Client: My target is a DEAD/DEAH box helicase domain-containing protein from Sparassis crispa: MSIIPAEGSSEWLESLIIQKCGVPSVRDFQLCHGMDLIRGKDLFLVIMPGQGKTTVMHAPLLAAQAQMKIGIALMIVPTKLLALQQETVANSRGIRALAINEDTMREAYHNNRDLLAELVSGEDIRLAIMSPQMLRSKRVRSLLSQQAVKSLVCWFFVDEAPSP

My starting minibinder is: DYLLALNVTEETIPKYANATISLEEINGKLTLIIEYDDEEEDVDEDKDDDEAFEKLLDFILKVYEQMKKFAKKQ

This is the structural model for those sequences.
């Protein structure tokens, strides 16, 4: 039996990231900024490409998930393709993620899936990823403005150039 | 590469709803400036949650555009 680091501590977050992201170690800036986000601080981060900023975004979501919280995080990325790539990365880390675009919304409708129900279902953190064009659309605005969705939104992420 | 993360709560939504973002040259450096209204809600009292949330979404789009410009000029 091992002693679990205190929930919400830096050591707890570090262990959680190693486990969920499948990495051998956590970089100092990732842990520092991840802890700031968990504590409710806003962040504007400037780093070199490929330095692992996606892990900084995932840290508060993984922490909330581990604490049995529910909520919706919204991530704005430049294109449909990048949103799909970010969906894949998040899901590989155990974060329930959904790329929202005209194709996925049409596919949901065709397959009798209720995107609203998917966003508000379960007791888990969900990540909705979309382009700025989708965020401008009346259809997405209507979805996000429904009380069941709006009341669960806990983070906005804007990532101008996400890396897989 | 740039990342912005905003914590969304009932208390922060009005702050972001009335926030402004601009790109300015200060001391010869291109600087991204975000200014918050950290005091009052500016929306109608009947629908201020809904209106503030819509303004937040508009602010996020403005942030995206300014971050894109900032990245291009750096």
């Amino acid at each position: 039996m091992s002693i679990i680091p205190a929930e919400g501590s830096s050591e707890w977050l570090e262990s959680l990231i190693i486990q969920k992201c499948g990495v051998p170690s956590v970089r100092d800036f990732q842990l520092c900024h991840g802890m700031d986000l968990i504590r409710g601080k806003d962040l504007f981060l400037v780093i070199m490409p490929g330095q692992g900023k996606t892990t900084v975004m995932h840290a508060p979501l993984l922490a909330a998930q581990a604490q049995m919280k529910i909520g919706i995080a919204l991530m704005i990325v430049p294109t449909k393709l990048l949103a799909l790539q970010q969906e894949t990365v998040a899901n590989s880390r155990g974060i329930r993620a959904l790329a929202i675009n005209e194709d996925t919304m049409r596919e949901a409708y065709h397959n009798n899936r209720d995107l609203l129900a998917e966003l508000v279902s379960g007791e888990d953190i969900r990540l909705a990823i979309m382009s700025p064009q989708m965020l401008r659309s009346k259809r997405v605005r209507s979805l996000l403005s429904q009380q069941a969705v709006k009341s669960l939104v806990c983070w906005f992420f804007v990532d101008e150039a996400p890396s897989p | 590469d740039y990342l912005l993360a905003l914590n969304v709560t009932e208390e922060t939504i009005p702050k972001y709803a009335n926030a402004t973002i601009s790109l300015e040259e200060i001391n010869g450096k291109l600087t991204l400036i975000i200014e918050y209204d950290d005091e009052e809600e500016d929306v109608d009292e009947d629908k201020d949650d809904d209106e503030a949330f819509e303004k937040l979404l508009d602010f996020i789009l403005k942030v995206y555009e300014q971050m894109k410009k900032f990245a291009k000029k750096q």

How does it sit?

Consultant: Its first strand pairs with two target stretches, L43 to I47 and C154 to V158, through backbone hydrogen bonds. Its second helix covers the target's L135, F156 and V158, with salt bridges to nearby R141 and K150. All structures and binding effects here come from computation, not measurement.

Client: Rank L4F/A5L against the starting design: which binds more strongly?

Consultant: The variant is predicted to be stronger. Binder L5 keeps alanine's contacts with target L37 and F157 and adds L43 and M57, plausibly filling that hydrophobic pocket better. F4 keeps the same main contacts as leucine, though the credit cannot be divided. This becomes the parent sequence.

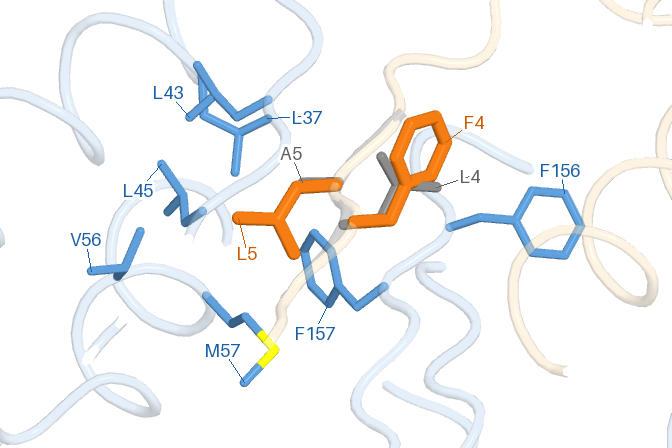
A5L and L4F near target L37, L43, M57 and F157, with old side chains gray, new ones orange and target residues blue. Dashes in these pictures mark polar contacts in a single prediction; the text follows the consensus of the predictions, so the two can differ.

Client: How does I60T/A71L alter target recognition?

Consultant: Predicted recognition worsens. Binder T60 still meets target F156, and L71 rests against target E160, which alanine only grazes. A hydroxyl in hydrophobic surroundings could be costly, as could leucine beside a charge.

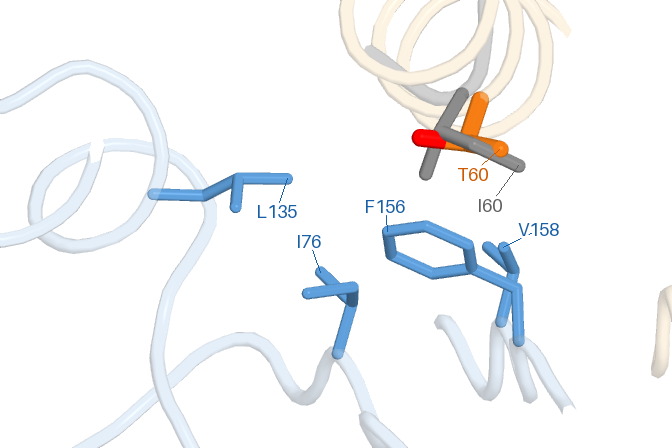
I60T near target I76, L135, F156 and V158.

Client: Would ordering Y64F/K72R give me a better binder?

Consultant: No, an equivalent one is expected. Binder F64 keeps tyrosine's contacts with target P78, P132, V158 and E160 and adds I76 and V77, so the hydroxyl seems dispensable. Neither residue at binder position 72 engages the target steadily.

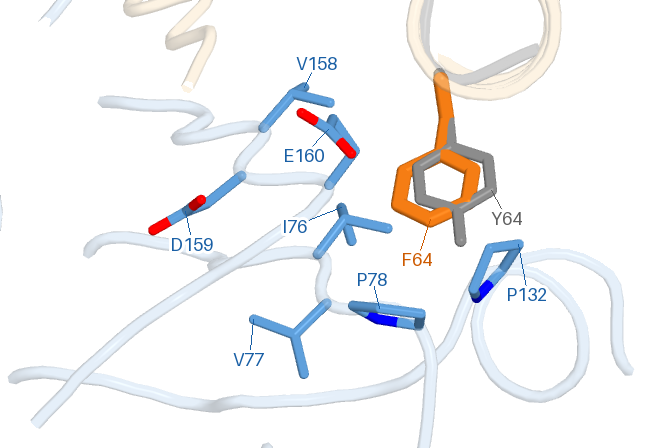
Y64F near target I76, V77, P78 and P132.

Client: What consequence does E54N/Y64F have for binding?

Consultant: Essentially none, in the prediction. Binder F64 sits as it does in the previous design, while N54 gives up the salt bridge to target R141. That bridge appears expendable, perhaps because binder D58 also pairs with R141.

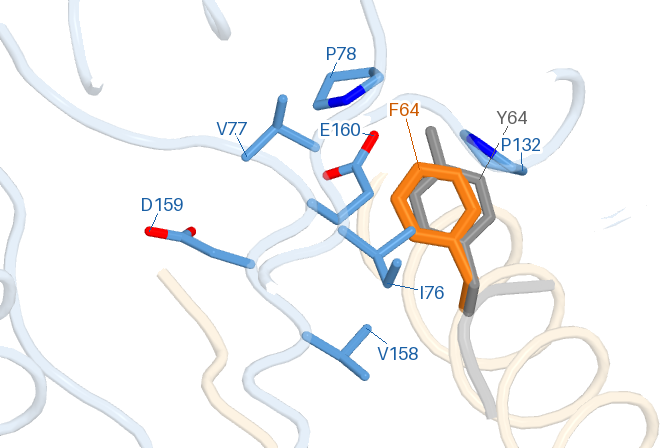
Y64F near target P78, P132, V158 and E160.

Client: Is E25S/L30P a gain-of-affinity change?

Consultant: Yes, predicted affinity improves. Binder L30 only brushes target F44 and V46, whereas P30 settles against V46, and binder I60 gains contact with target V158. Position 25 makes no lasting contact either way. Proline may help shape the binder's third strand, but neither replacement is tested alone. Both join L4F/A5L in the parent sequence.

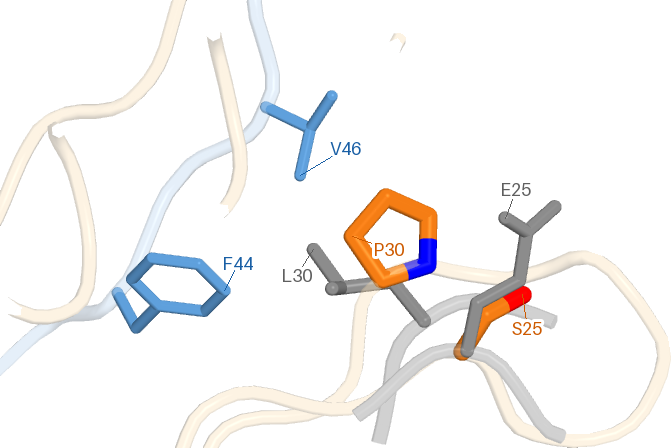
L30P and E25S with target F44 and V46.

Client: What is your verdict on L6M/I60L: a help, a hindrance or neither?

Consultant: Neither, by the prediction. Binder M6 keeps the backbone bond to target F156 and adds side-chain contact there and with D42. L60 loses target L135 but holds F156 and V158, so both sites seem to accept a similar hydrophobic residue.

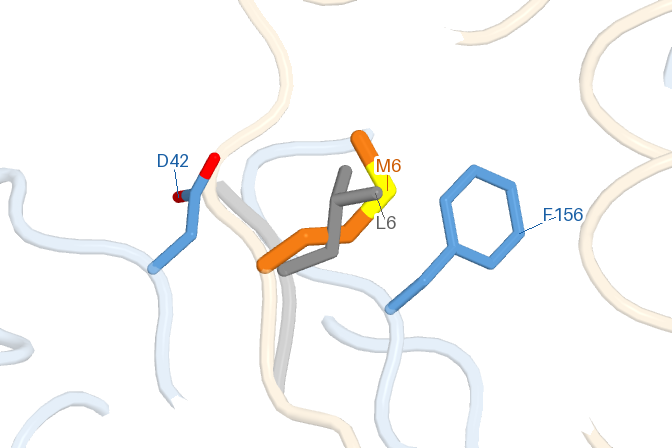
L6M beside target D42 and F156.

Client: Which binds more strongly, L6Y/I60V or the parent sequence?

Consultant: The parent sequence, by a wide predicted margin. Binder Y6 adds contacts with target D42 and F156, but its neighbours F4 and L5 lose side-chain contact with target V158 and L43, respectively. The shorter V60 also loses V158. Tyrosine may crowd the paired strand, though this design alone cannot assign blame.

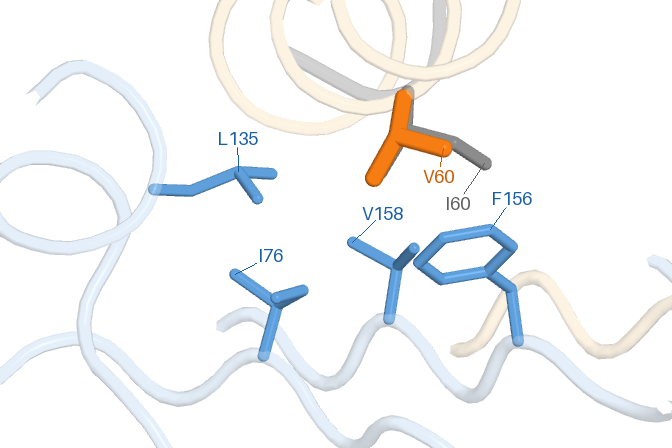
I60V near target L135, F156 and V158.

Client: How does Y2F/L61F affect recognition?

Consultant: Predicted recognition is unchanged. Binder F2 still lies against target F44 and V46 and adds a backbone hydrogen bond to E160. F61 keeps target P132 and R136 but loses L135, and binder E65 loses its salt bridge to R136. Gains and losses may offset each other.

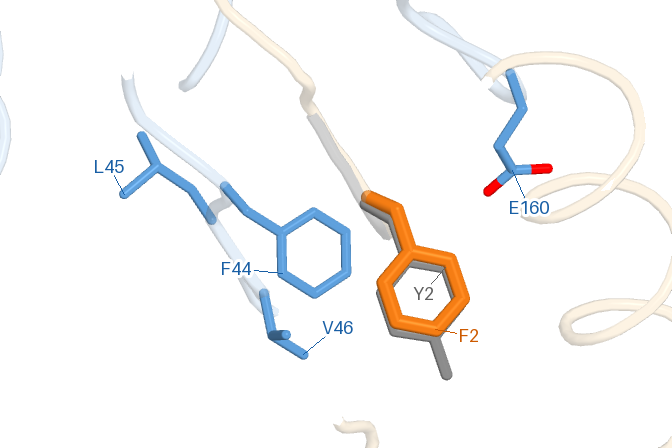
Y2F near target F44, V46 and E160.

Client: Would L32A/I60V be a better binder to order?

Consultant: No, it is predicted to be equivalent. Binder A32 still reaches target F44, while V60 again keeps target L135 and F156 and loses V158. Since valine is tolerated here, L6Y becomes the likelier cause of the large drop with L6Y/I60V.

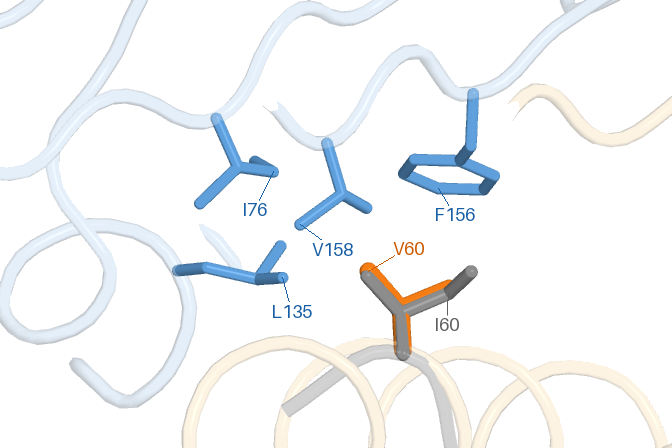
I60V near target I76, L135, F156 and V158.

Client: What does L6K/D50K do to binding?

Consultant: Computed binding becomes weaker. Binder K6 forms a salt bridge with target D42, but binder N7 and Y16 lose their side-chain hydrogen bonds to that aspartate. Binder K50 touches target S145 and forfeits the bridge to target K150, a charge it may now repel. Either disruption could outweigh the new bridge.

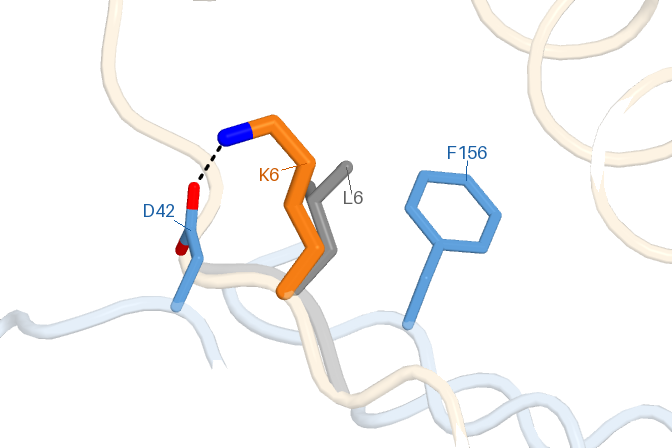
L6K beside target D42 and F156.

Client: Does L5F/F53L gain affinity?

Consultant: No, it sharply reduces predicted affinity. Binder F5 adds contacts with target L45 and V56, but binder L3 loses target M57, suggesting an overfilled pocket. Meanwhile binder L53 keeps target L144 and picks up S145 but lets go of K150 and V153. Too much bulk at one site or too little at the other could be responsible.

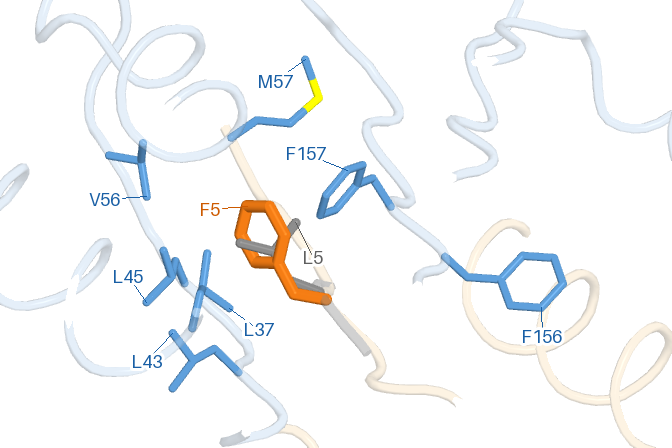
L5F among target L37, L43, L45, V56, M57 and F157.

Client: Is D1L/M67R a help, a hindrance or neither?

Consultant: A large hindrance is predicted. Binder L1 loses the backbone bond to target I47 and the salt bridge to K53, leaving only glancing contacts. Binder R67 gains a bridge to target E160 but gives up methionine's contact with V158. A loosened strand end and lost hydrophobic cover are both plausible causes.

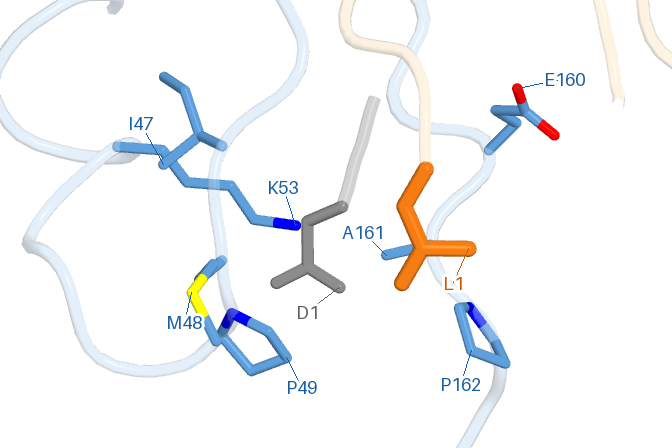
D1L near target I47, P49, K53 and E160.

Client: How does L23M/T31R rank against the parent sequence?

Consultant: They look equivalent in the prediction. Binder M23 takes over leucine's contact with target F44, and R31 merely skims that ring, where threonine has no stable contact. The interface changes little.

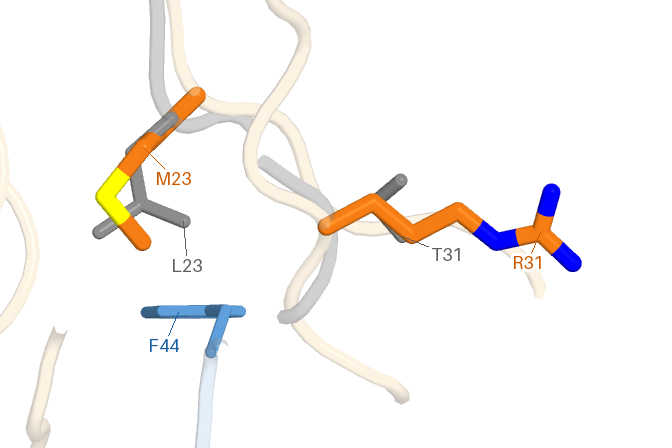
L23M and T31R with target F44.

Client: How does D1A/D58E alter recognition?

Consultant: It stays about the same in the model. Binder E58 preserves the salt bridge to target R141. A1 loses the bridge to target K53 but, unlike leucine, keeps the backbone bond to I47. Strand pairing therefore seems to matter more here than charge.

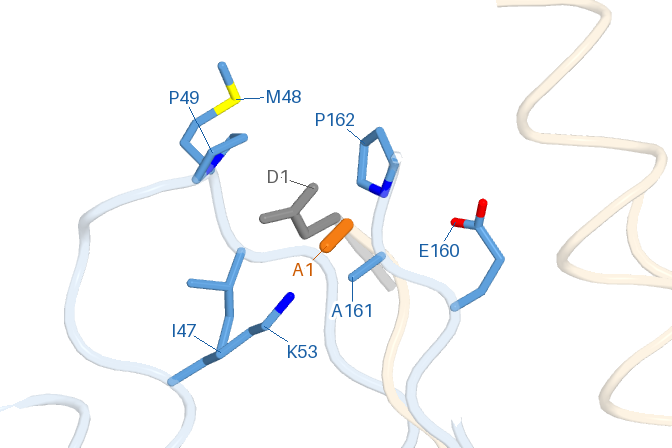
D1A near target I47, P49 and K53.

Client: Would ordering L5V/L32V improve on what I have?

Consultant: No, expect an equivalent binder. Binder V5 loses target M57 but keeps L37, L43 and F157, and V32 still meets target F44. Reaching M57 thus appears optional, and a medium-sized aliphatic side chain seems enough for this pocket.

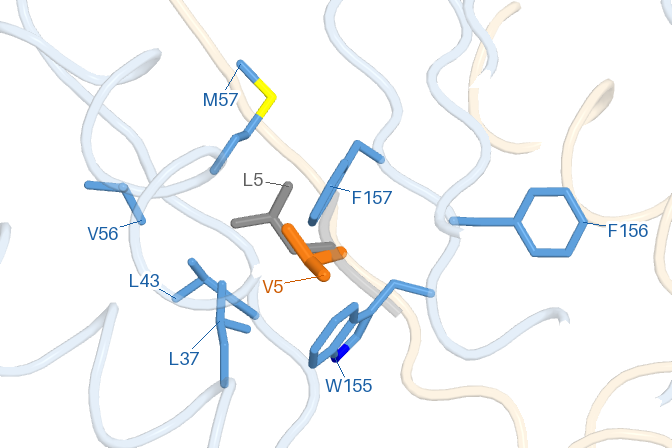
L5V among target L37, L43, M57 and F157.

Client: What consequence does N7I/A71I have?

Consultant: Predicted binding becomes much weaker. The side chain of binder N7 hydrogen-bonds to target D42 and W155 and to the backbone of L37 and K41. Isoleucine occupies the site but cannot make those bonds, which probably explains much of the loss. Binder I71, now against target E160 and P162, may contribute, since the other design enlarging A71 also fares worse.

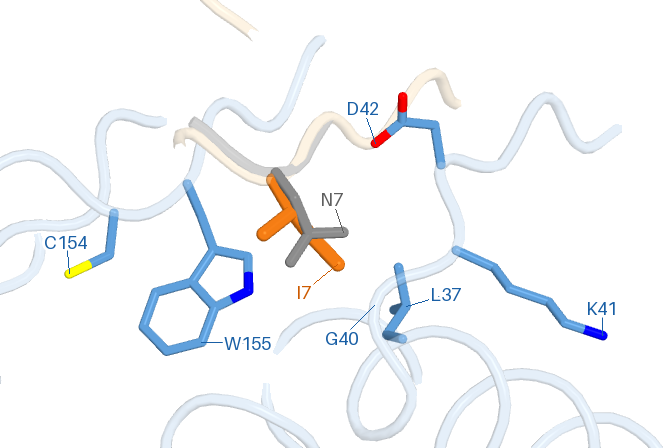
N7I among target L37, G40, K41, D42 and W155.

Client: Which design is best overall?

Consultant: The parent sequence carrying L4F/A5L/E25S/L30P, which has a confidently modelled interface and is predicted to bind more strongly than the start: DYLFLLNVTEETIPKYANATISLESINGKPTLIIEYDDEEEDVDEDKDDDEAFEKLLDFILKVYEQMKKFAKKQ

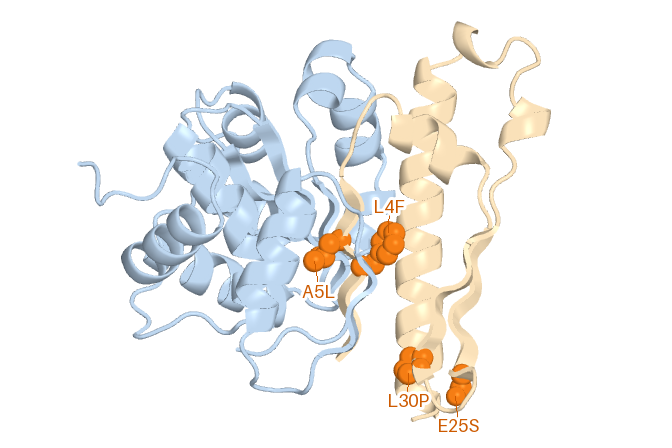
The final complex, with the target pale blue, the binder pale orange and side chains that differ from the start as orange spheres.

Client: So what does this target want from a binder?

Consultant: The predictions favor a first strand that pairs with both target stretches, all the way to the bond between binder position 1 and target I47, which aspartate and alanine both preserve. Along that binder strand, they favor an aromatic ring at 2, phenylalanine at 4, leucine or valine at 5, leucine or methionine at 6, and asparagine at 7 for its hydrogen bonds. Binder P30, against target V46, comes with S25 in the best design.

On the binder's second helix, they favor hydrophobic cover: phenylalanine at 53, isoleucine, leucine or valine at 60, tyrosine or phenylalanine at 64, and methionine at 67. The salt bridges from binder positions 1 and 54 look individually dispensable.

The replacements to avoid are tyrosine or lysine at 6, phenylalanine at 5 and isoleucine at 7, with caution also over D1L, D50K, F53L, I60T, M67R and bulk at 71. Each appears only in a pair, so individual blame remains an inference. Overall, the predictions favor intact strand pairing and well-sized hydrophobic side chains over extra contacts or new salt bridges.